The binder covers a mostly helical surface of its target, a winged helix DNA-binding domain protein from Negativicutes. Leucines and aromatic residues line this surface, with charged side chains and a polar loop alongside. The binder is a 63-residue minibinder that meets it with two helices.

Target sequence: MITEVELYKALRKVPSGKENSRQRILIELYMRGQGASQKDLVNALDMRPATVSEQLDILIEQGYVTKHIDFMDKRVSIIGLTSKGEKLGKDLSSSYEDYLKHIFSELSDVEKDELFRLLQKLSK

Starting binder: IPKDPRRRRQWREHASVSVFTLRAAIRIAERKLRAGEGMSAEDYRRLIRLLRAWLRVAEEAAQ

In silico complex, binder last:
């Protein structure tokens, strides 16, 4: 059976729109559990590179995120969480999962699977 | 719906994104239904019905 997170990811592939990019970056980094390249974040979040860069600068200034040059490829930046960023990312991730369970609470597992399949057809 | 103010604020932010996304998905599905594109009209109507039910819950959470 599909998870609520997977179902919502299918929904997000349908429209293209603006959203709270800072929270999305923190949740993604927390769920990975390790550093990610900036390119990885762009791809995983389906966000414009300029938007990711701008939000990372803000997160670095706020003390949530670090940015280091990759030793193996100096054209690549590795993005990680500080201790402060990890705490916020954990809290946001927990809140996000609980929220998704709430908004899908009236759908059975079968209905969630059907909705996922219908959303996949729509996004083509 | 959480009663803790910090959690409630986080939920409102999640809900704001969901409302925007759901409204956009409904518009796309309605356009394709009118155009006869992709899936059957019955499938589009079921999809739109599910998305609207979902939107109602998200709009409540956004308040």
């Amino acid at each position: 059976m599909i998870t609520e997170v997977e179902l919502y990811k299918a929904l997000r592939k349908v429209p293209s729109g603006k959203e709270n990019s800072r929270q999305r970056i923190l949740i993604e980094l927390y769920m990975r559990g390790q550093g990610a390249s900036q390119k990885d974040l762009v791809n995983a979040l389906d966000m414009r590179p300029a938007t990711v860069s701008e939000q990372l600068d803000i997160l670095i200034e706020q003390g949530y995120v670090t940015k280091h040059i990759d030793f193996m490829d100096k054209r690549v930046s590795i993005i990680g969480l500080t201790s402060k960023g990890e705490k916020l990312g954990k809290d946001l991730s927990s809140s996000y999962e609980d929220y998704l369970k709430h908004i899908f609470s009236e759908l059975s597992d079968v209905e969630k699977d059907e909705l996922f399949r219908l959303l996949q057809k729509l996004s083509k | 719906i959480p009663k803790d103010p910090r959690r409630r604020r986080q939920w409102r932010e999640h809900a704001s994104v969901s409302v925007f996304t759901l409204r956009a998905a409904i518009r796309i599905a309605e356009r394709k239904l009118r155009a006869g594109e992709g899936m059957s009209a019955e499938d589009y109507r079921r999809l739109i019905r599910l998305l609207r039910a979902w939107l109602r819950v998200a709009e409540e959470a956004a308040q």

All structures and binding effects here are computed, and would need confirming by experiment. Each variant makes one change to the parent, the best binder design so far.

## Variant 1: Thr21

Problem: Does arginine in place of Thr21 do anything to binding at all?

Solution: Yes, it greatly strengthens predicted binding. Threonine touches only target Leu11. Arginine keeps that contact, hydrogen-bonds to the backbone of target Arg12 and Lys18, and forms a salt bridge with Glu19. Its reach seems to outweigh the like charge of Arg12 nearby. This variant becomes the parent.

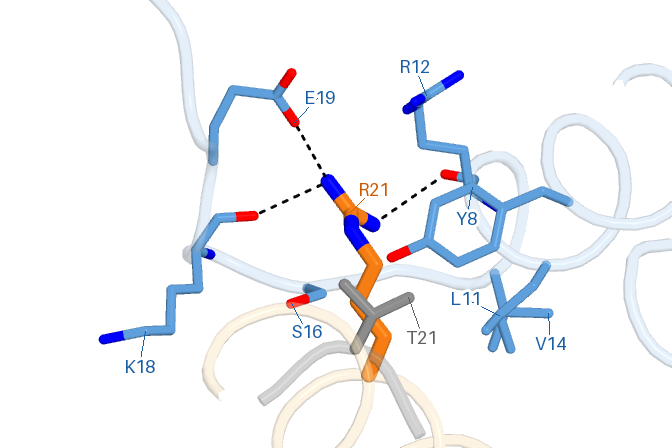
Arginine (orange) in place of Thr21 (gray), with target residues including Leu11, Arg12, Lys18 and Glu19 in blue. Dashes in these pictures mark polar contacts in a single prediction; the text goes by what most predictions agree on, which may be fewer bonds.

## Variant 2: Lys32

Problem: Evaluate arginine in place of Lys32: better binder, worse binder, or equivalent?

Solution: Equivalent, by prediction. Both side chains hydrogen-bond to the backbone of target Leu122, and arginine's added packing there brings no clear benefit. The parent stays.

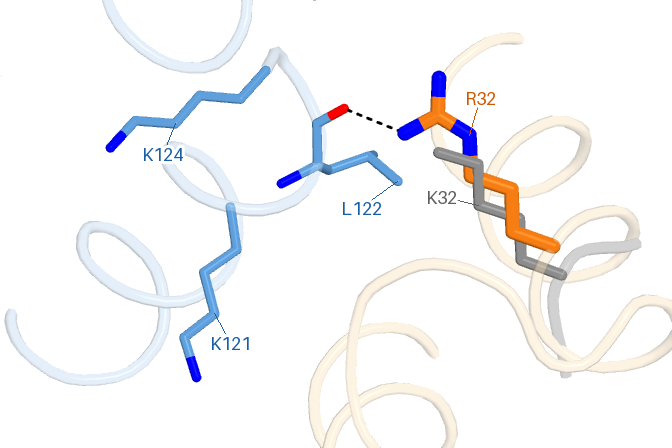
Arginine in place of Lys32, beside target Lys121, Leu122 and Lys124.

## Variant 3: Glu13

Problem: Does tyrosine in place of Glu13 cost us anything in binding?

Solution: Yes, predicted binding drops. Glutamate hydrogen-bonds to target Gln23, whereas tyrosine only rests against it. Binder Arg7 and Gln10 also lose polar links to target Asp91, which may add to the cost. Glu13 stays.

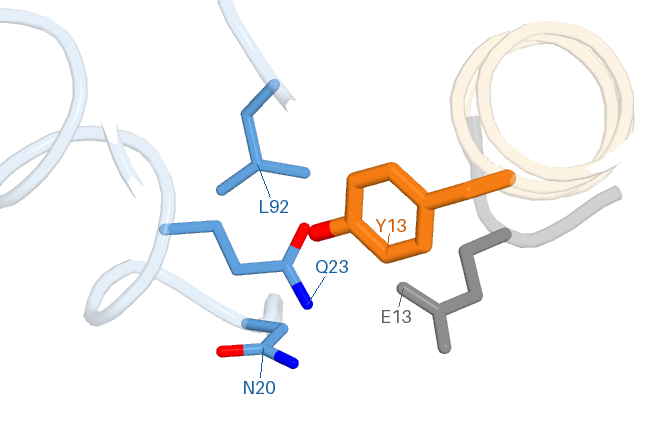
Tyrosine in place of Glu13, near target Asn20, Gln23 and Leu92.

## Variant 4: Glu13

Problem: Does histidine in place of Glu13 affect binding at all?

Solution: Yes, it is predicted to weaken it. Histidine trades the hydrogen bond to target Gln23 for one to Asn20, apparently a poor exchange. The parent is kept.

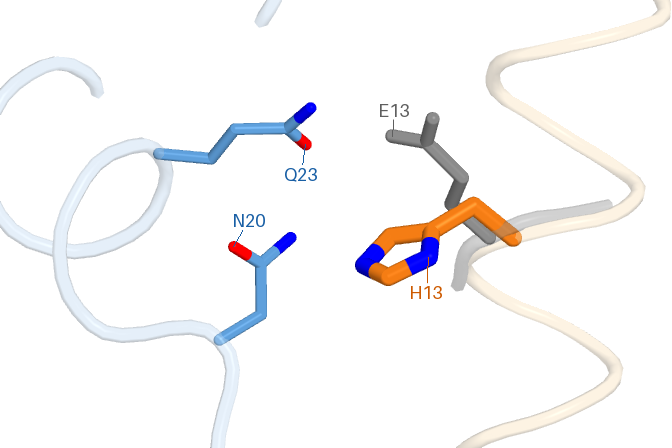
Histidine in place of Glu13, with target Asn20 and Gln23.

## Variant 5: Val17

Problem: Evaluate proline in place of Val17: better, worse, or equivalent?

Solution: A far worse binder, as modelled. Valine lies against target Lys18 and Asn20, but the proline variant cannot be placed reliably on the target. Proline lacks a backbone amide hydrogen and probably disrupts the first helix. Val17 remains.

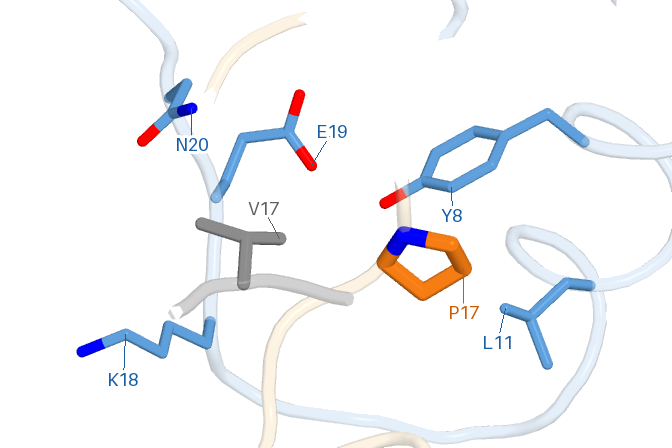
Proline in place of Val17, laid onto the parent's pose near target Lys18, Glu19 and Asn20.

## Variant 6: Val17

Problem: Does isoleucine in place of Val17 cost us any binding?

Solution: No cost; predicted binding holds. Isoleucine, branched and nonpolar like valine, meets the same target residues, Lys18 and Asn20. With no clear gain, the parent stands.

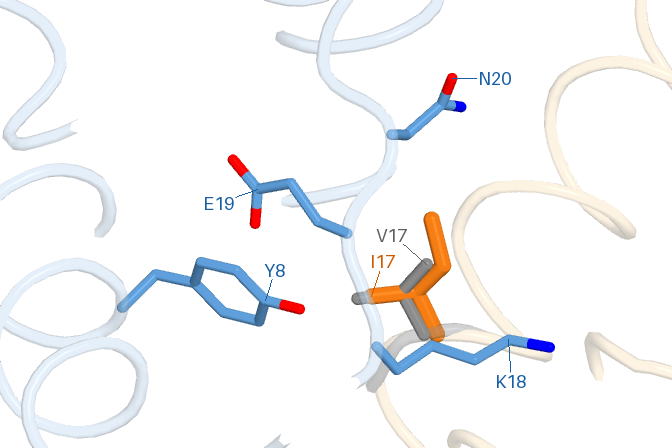
Isoleucine in place of Val17, beside target Lys18, Glu19 and Asn20.

## Variant 7: Ser16

Problem: Does glutamate in place of Ser16 do anything to binding?

Solution: Yes, it strengthens computed binding. Both residues only graze target Lys18, so direct contacts do not explain the gain. Longer-range attraction to that lysine may help, as may new hydrogen bonds from binder Gln10 and His14 to target Gln23, although binder Arg21 loses two of its own. Glu16 is carried forward.

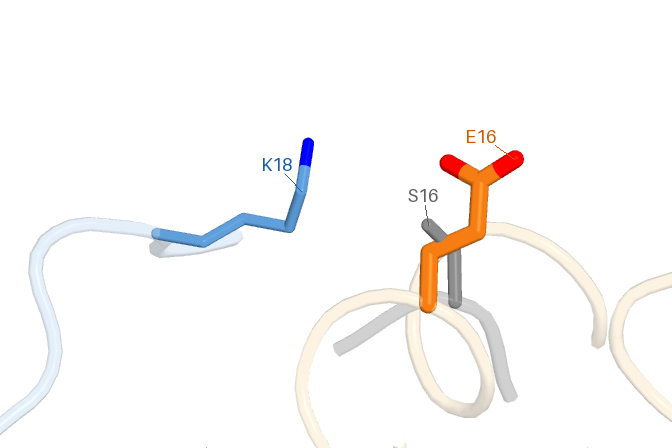
Glutamate in place of Ser16, near target Lys18.

## Variant 8: Arg7

Problem: Evaluate glutamate in place of Arg7: better binder, worse binder, or equivalent?

Solution: Far worse, by prediction. Arginine forms salt bridges with target Asp91 and Asp98 and a hydrogen bond with Ser94. Glutamate loses these and brings negative charge close to Asp98, where it is probably repelled. Arg7 stays.

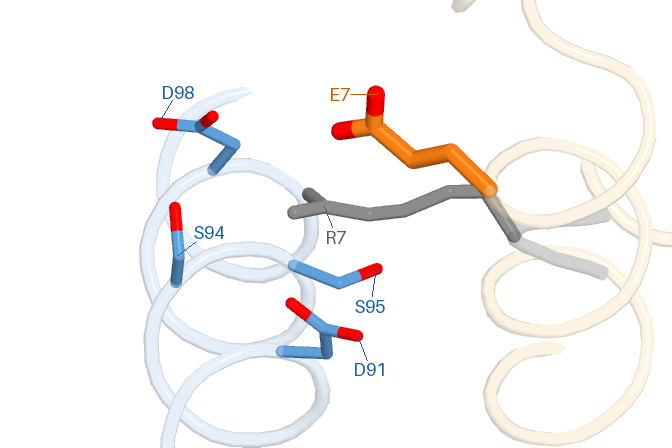
Glutamate in place of Arg7, with target Asp91, Ser94, Ser95 and Asp98.

## Variant 9: Arg46

Problem: Does lysine in place of Arg46 cost us anything?

Solution: No, binding is expected to hold. From the second helix, either residue forms a salt bridge with target Glu114 and lies along Leu118, suggesting that either long, positive side chain serves. The parent is unchanged.

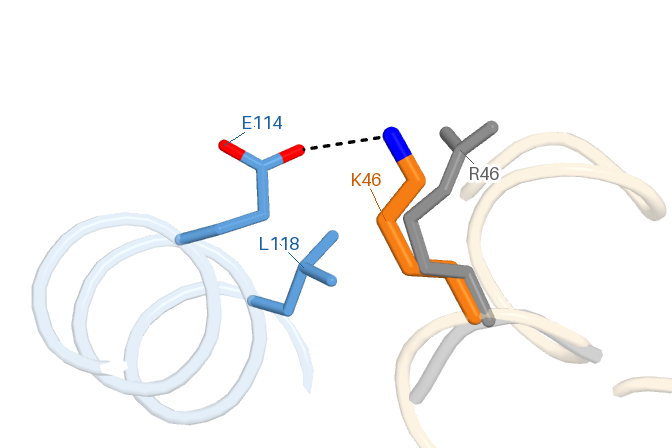
Lysine in place of Arg46, beside target Glu114 and Leu118.

## Variant 10: Leu50

Problem: Does tyrosine in place of Leu50 make any difference to binding?

Solution: Yes, it greatly weakens predicted binding. Leucine fits against target Glu111, Glu114 and Leu115. The tyrosine variant gives no trustworthy bound structure, so crowding by the larger ring is only a plausible explanation. Leu50 is retained.

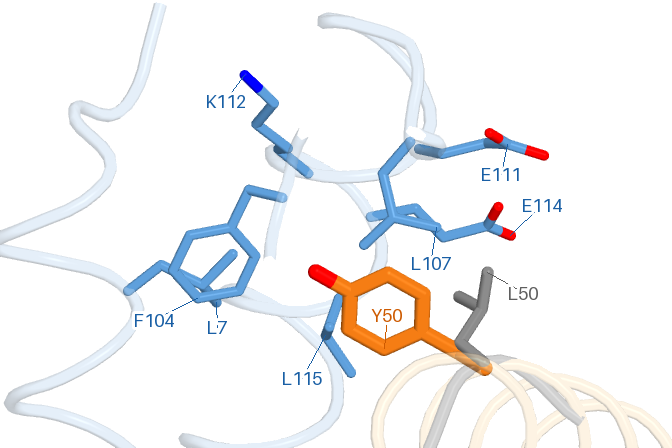
Tyrosine in place of Leu50, laid onto the parent's pose near target Leu107, Glu111, Glu114 and Leu115.

## Variant 11: His14

Problem: Evaluate glutamate in place of His14: better, worse, or equivalent?

Solution: A worse binder, as computed. Histidine hydrogen-bonds to target Asn20 and Gln23 and sits against Tyr96 and Tyr99. Glutamate loses the Gln23 contact but gains a hydrogen bond to target Tyr8 and a salt bridge to Arg24. These may not repay the cost of shielding a charge from water among aromatic rings. His14 stays.

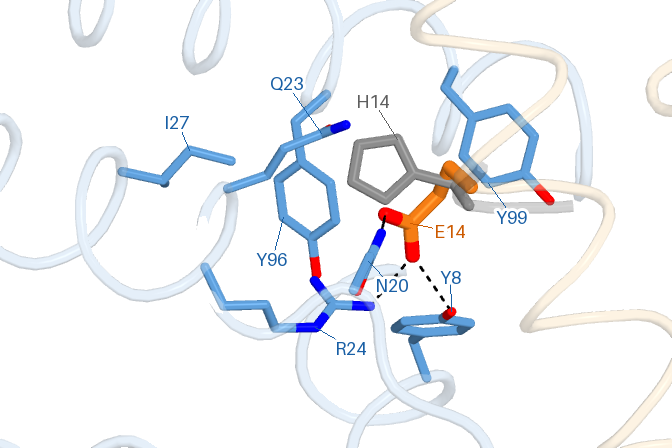
Glutamate in place of His14, among target Tyr8, Gln23, Arg24, Tyr96 and Tyr99.

## Variant 12: Glu13

Problem: Does lysine in place of Glu13 cost us any binding?

Solution: Yes, modelled binding falls. Lysine hardly meets target Gln23, and the hydrogen bond disappears. Tyrosine and histidine lose it too, which suggests that this bond matters. The parent keeps glutamate.

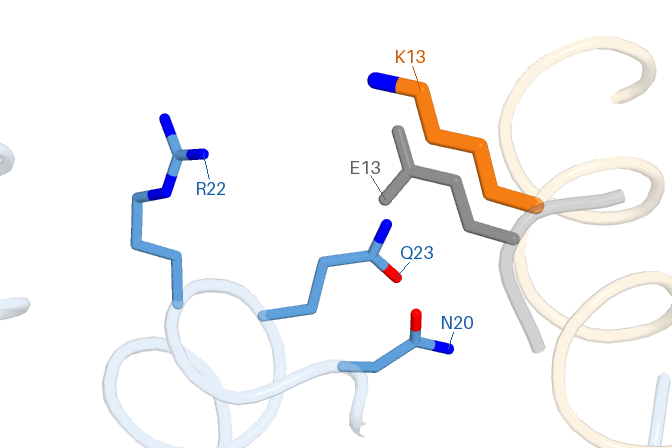
Lysine in place of Glu13, near target Asn20, Arg22 and Gln23.

## Variant 13: Arg46

Problem: Does alanine in place of Arg46 do anything to binding at all?

Solution: Yes, it weakens predicted binding. Alanine gives up the salt bridge to target Glu114 and scarcely reaches Leu118. Lysine preserves both contacts, so charge, length or both probably count. Arg46 remains.

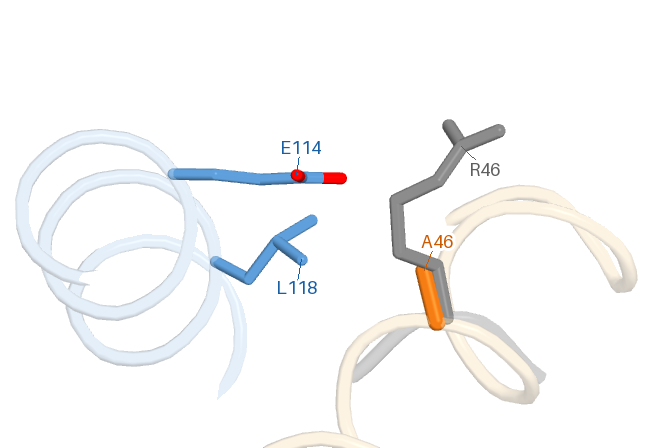
Alanine in place of Arg46, with target Glu114 and Leu118.

## Variant 14: His14

Problem: Evaluate valine in place of His14: better binder, worse binder, or equivalent?

Solution: Worse, by prediction. Valine still touches target Tyr96 and Tyr99 but cannot hydrogen-bond to Asn20 or Gln23. Glutamate also loses the Gln23 bond, so histidine may suit this site by combining that bond with ring packing. The parent stands.

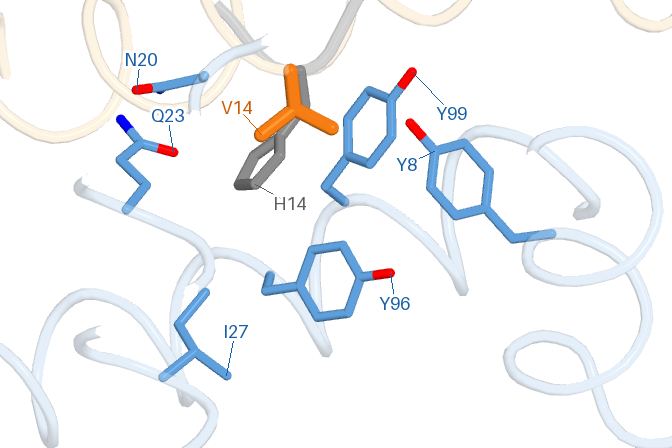
Valine in place of His14, among target Asn20, Gln23, Tyr96 and Tyr99.

## Variant 15: Trp54

Problem: Does valine in place of Trp54 cost us anything in binding to the target?

Solution: No, it gains predicted binding. Tryptophan contacts target Leu7, Tyr8, Leu11, Ile103, Phe104 and Leu115, while valine meets only Ile103, Phe104 and Leu107. Elsewhere, binder Glu16 gains a salt bridge to target Lys18, and binder His14 replaces binder Trp11 in hydrogen bonding to target Ser95. The smaller side chain may let the helices settle more comfortably. This variant becomes the parent.

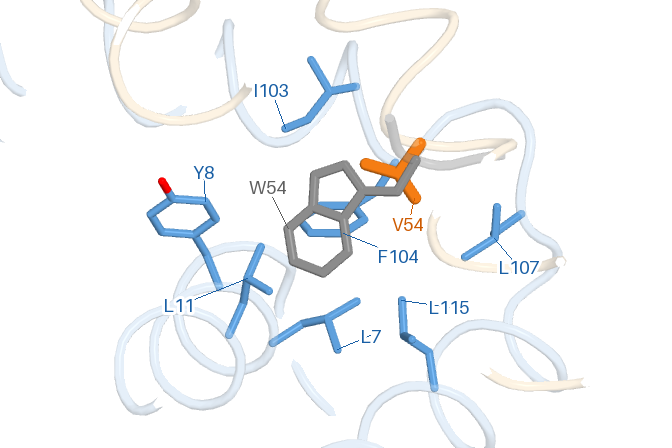
Valine in place of Trp54, with target Tyr8, Leu11, Ile103, Phe104 and Leu107.

## Variant 16: Ser18

Problem: Does leucine in place of Ser18 affect binding at all?

Solution: Yes, it sharply weakens computed binding. Serine nestles against target Tyr8 and Tyr99, hydrogen-bonding to the latter. Leucine adds contact with target Ile103 but loses that bond, and binder Arg21 loses contacts with target Val14 and Ser16. The site appears to suit a small polar group. Ser18 stays.

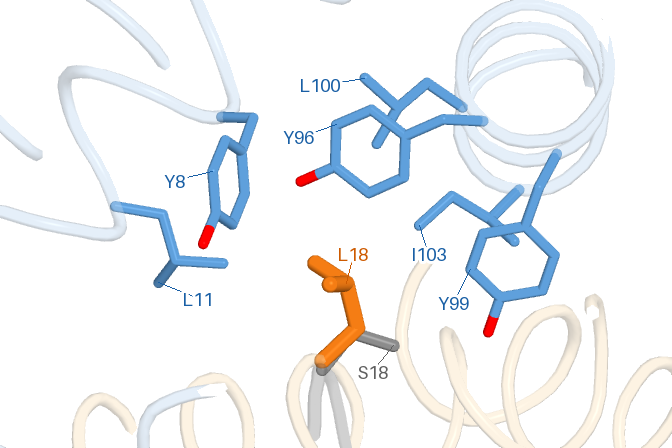
Leucine in place of Ser18, among target Tyr8, Tyr99 and Ile103.

## Variant 17: Arg7

Problem: Evaluate glutamate in place of Arg7, now that the parent carries Val54: better, worse, or equivalent?

Solution: A worse binder, as modelled. The salt bridge to target Asp91 and the packing against Ser94 and Ser95 disappear, and glutamate again sits near target Asp98. The charge seems mismatched in both parents, and Arg7 is kept.

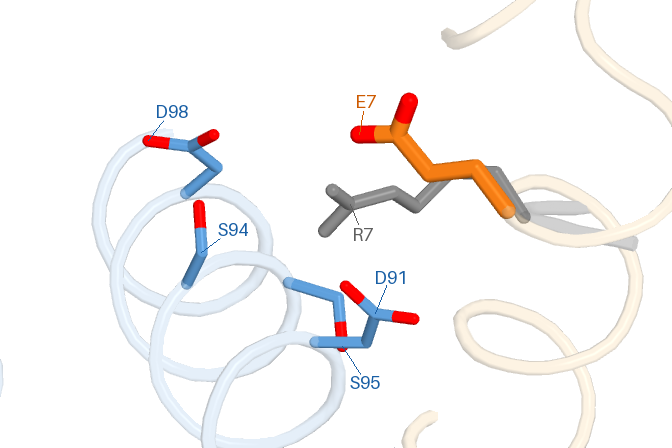
Glutamate in place of Arg7, beside target Asp91, Ser94, Ser95 and Asp98.

## What this target wants

The best design is variant 15, with arginine in place of Thr21, glutamate in place of Ser16 and valine in place of Trp54. It is predicted to bind far better than the start, with a confidently modelled interface.

Final binder: IPKDPRRRRQWREHAEVSVFRLRAAIRIAERKLRAGEGMSAEDYRRLIRLLRAVLRVAEEAAQ

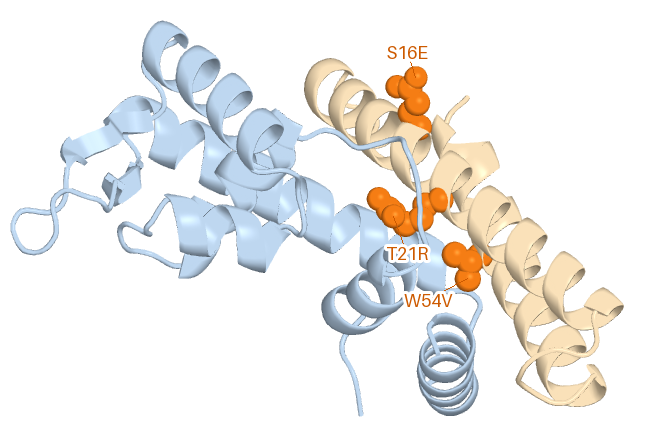
The final complex, with the target pale blue, the binder pale orange, and binder Glu16, Arg21 and Val54 as orange spheres.

On the binder's first helix, the predictions favor matched polar side chains: arginine at 7 facing the target's aspartates, glutamate at 13 and histidine at 14 bonding to target Gln23, and glutamate at 16 near target Lys18. They also favor valine or isoleucine at 17, a small serine at 18 beside target Tyr99, and a long arginine at 21 reaching the backbone of the target's loop.

On the second helix, they favor arginine or lysine at 46 opposite target Glu114, with leucine at 50 and valine at 54 against the target's nonpolar patch of Ile103, Phe104, Leu107 and Leu115.

They argue against negative charge at binder positions 7 and 14, losing the hydrogen bonds to target Gln23, proline at 17, alanine at 46, and extra bulk at 18, 50 or 54. On this surface, a side chain that touches more of the target does not necessarily improve predicted binding.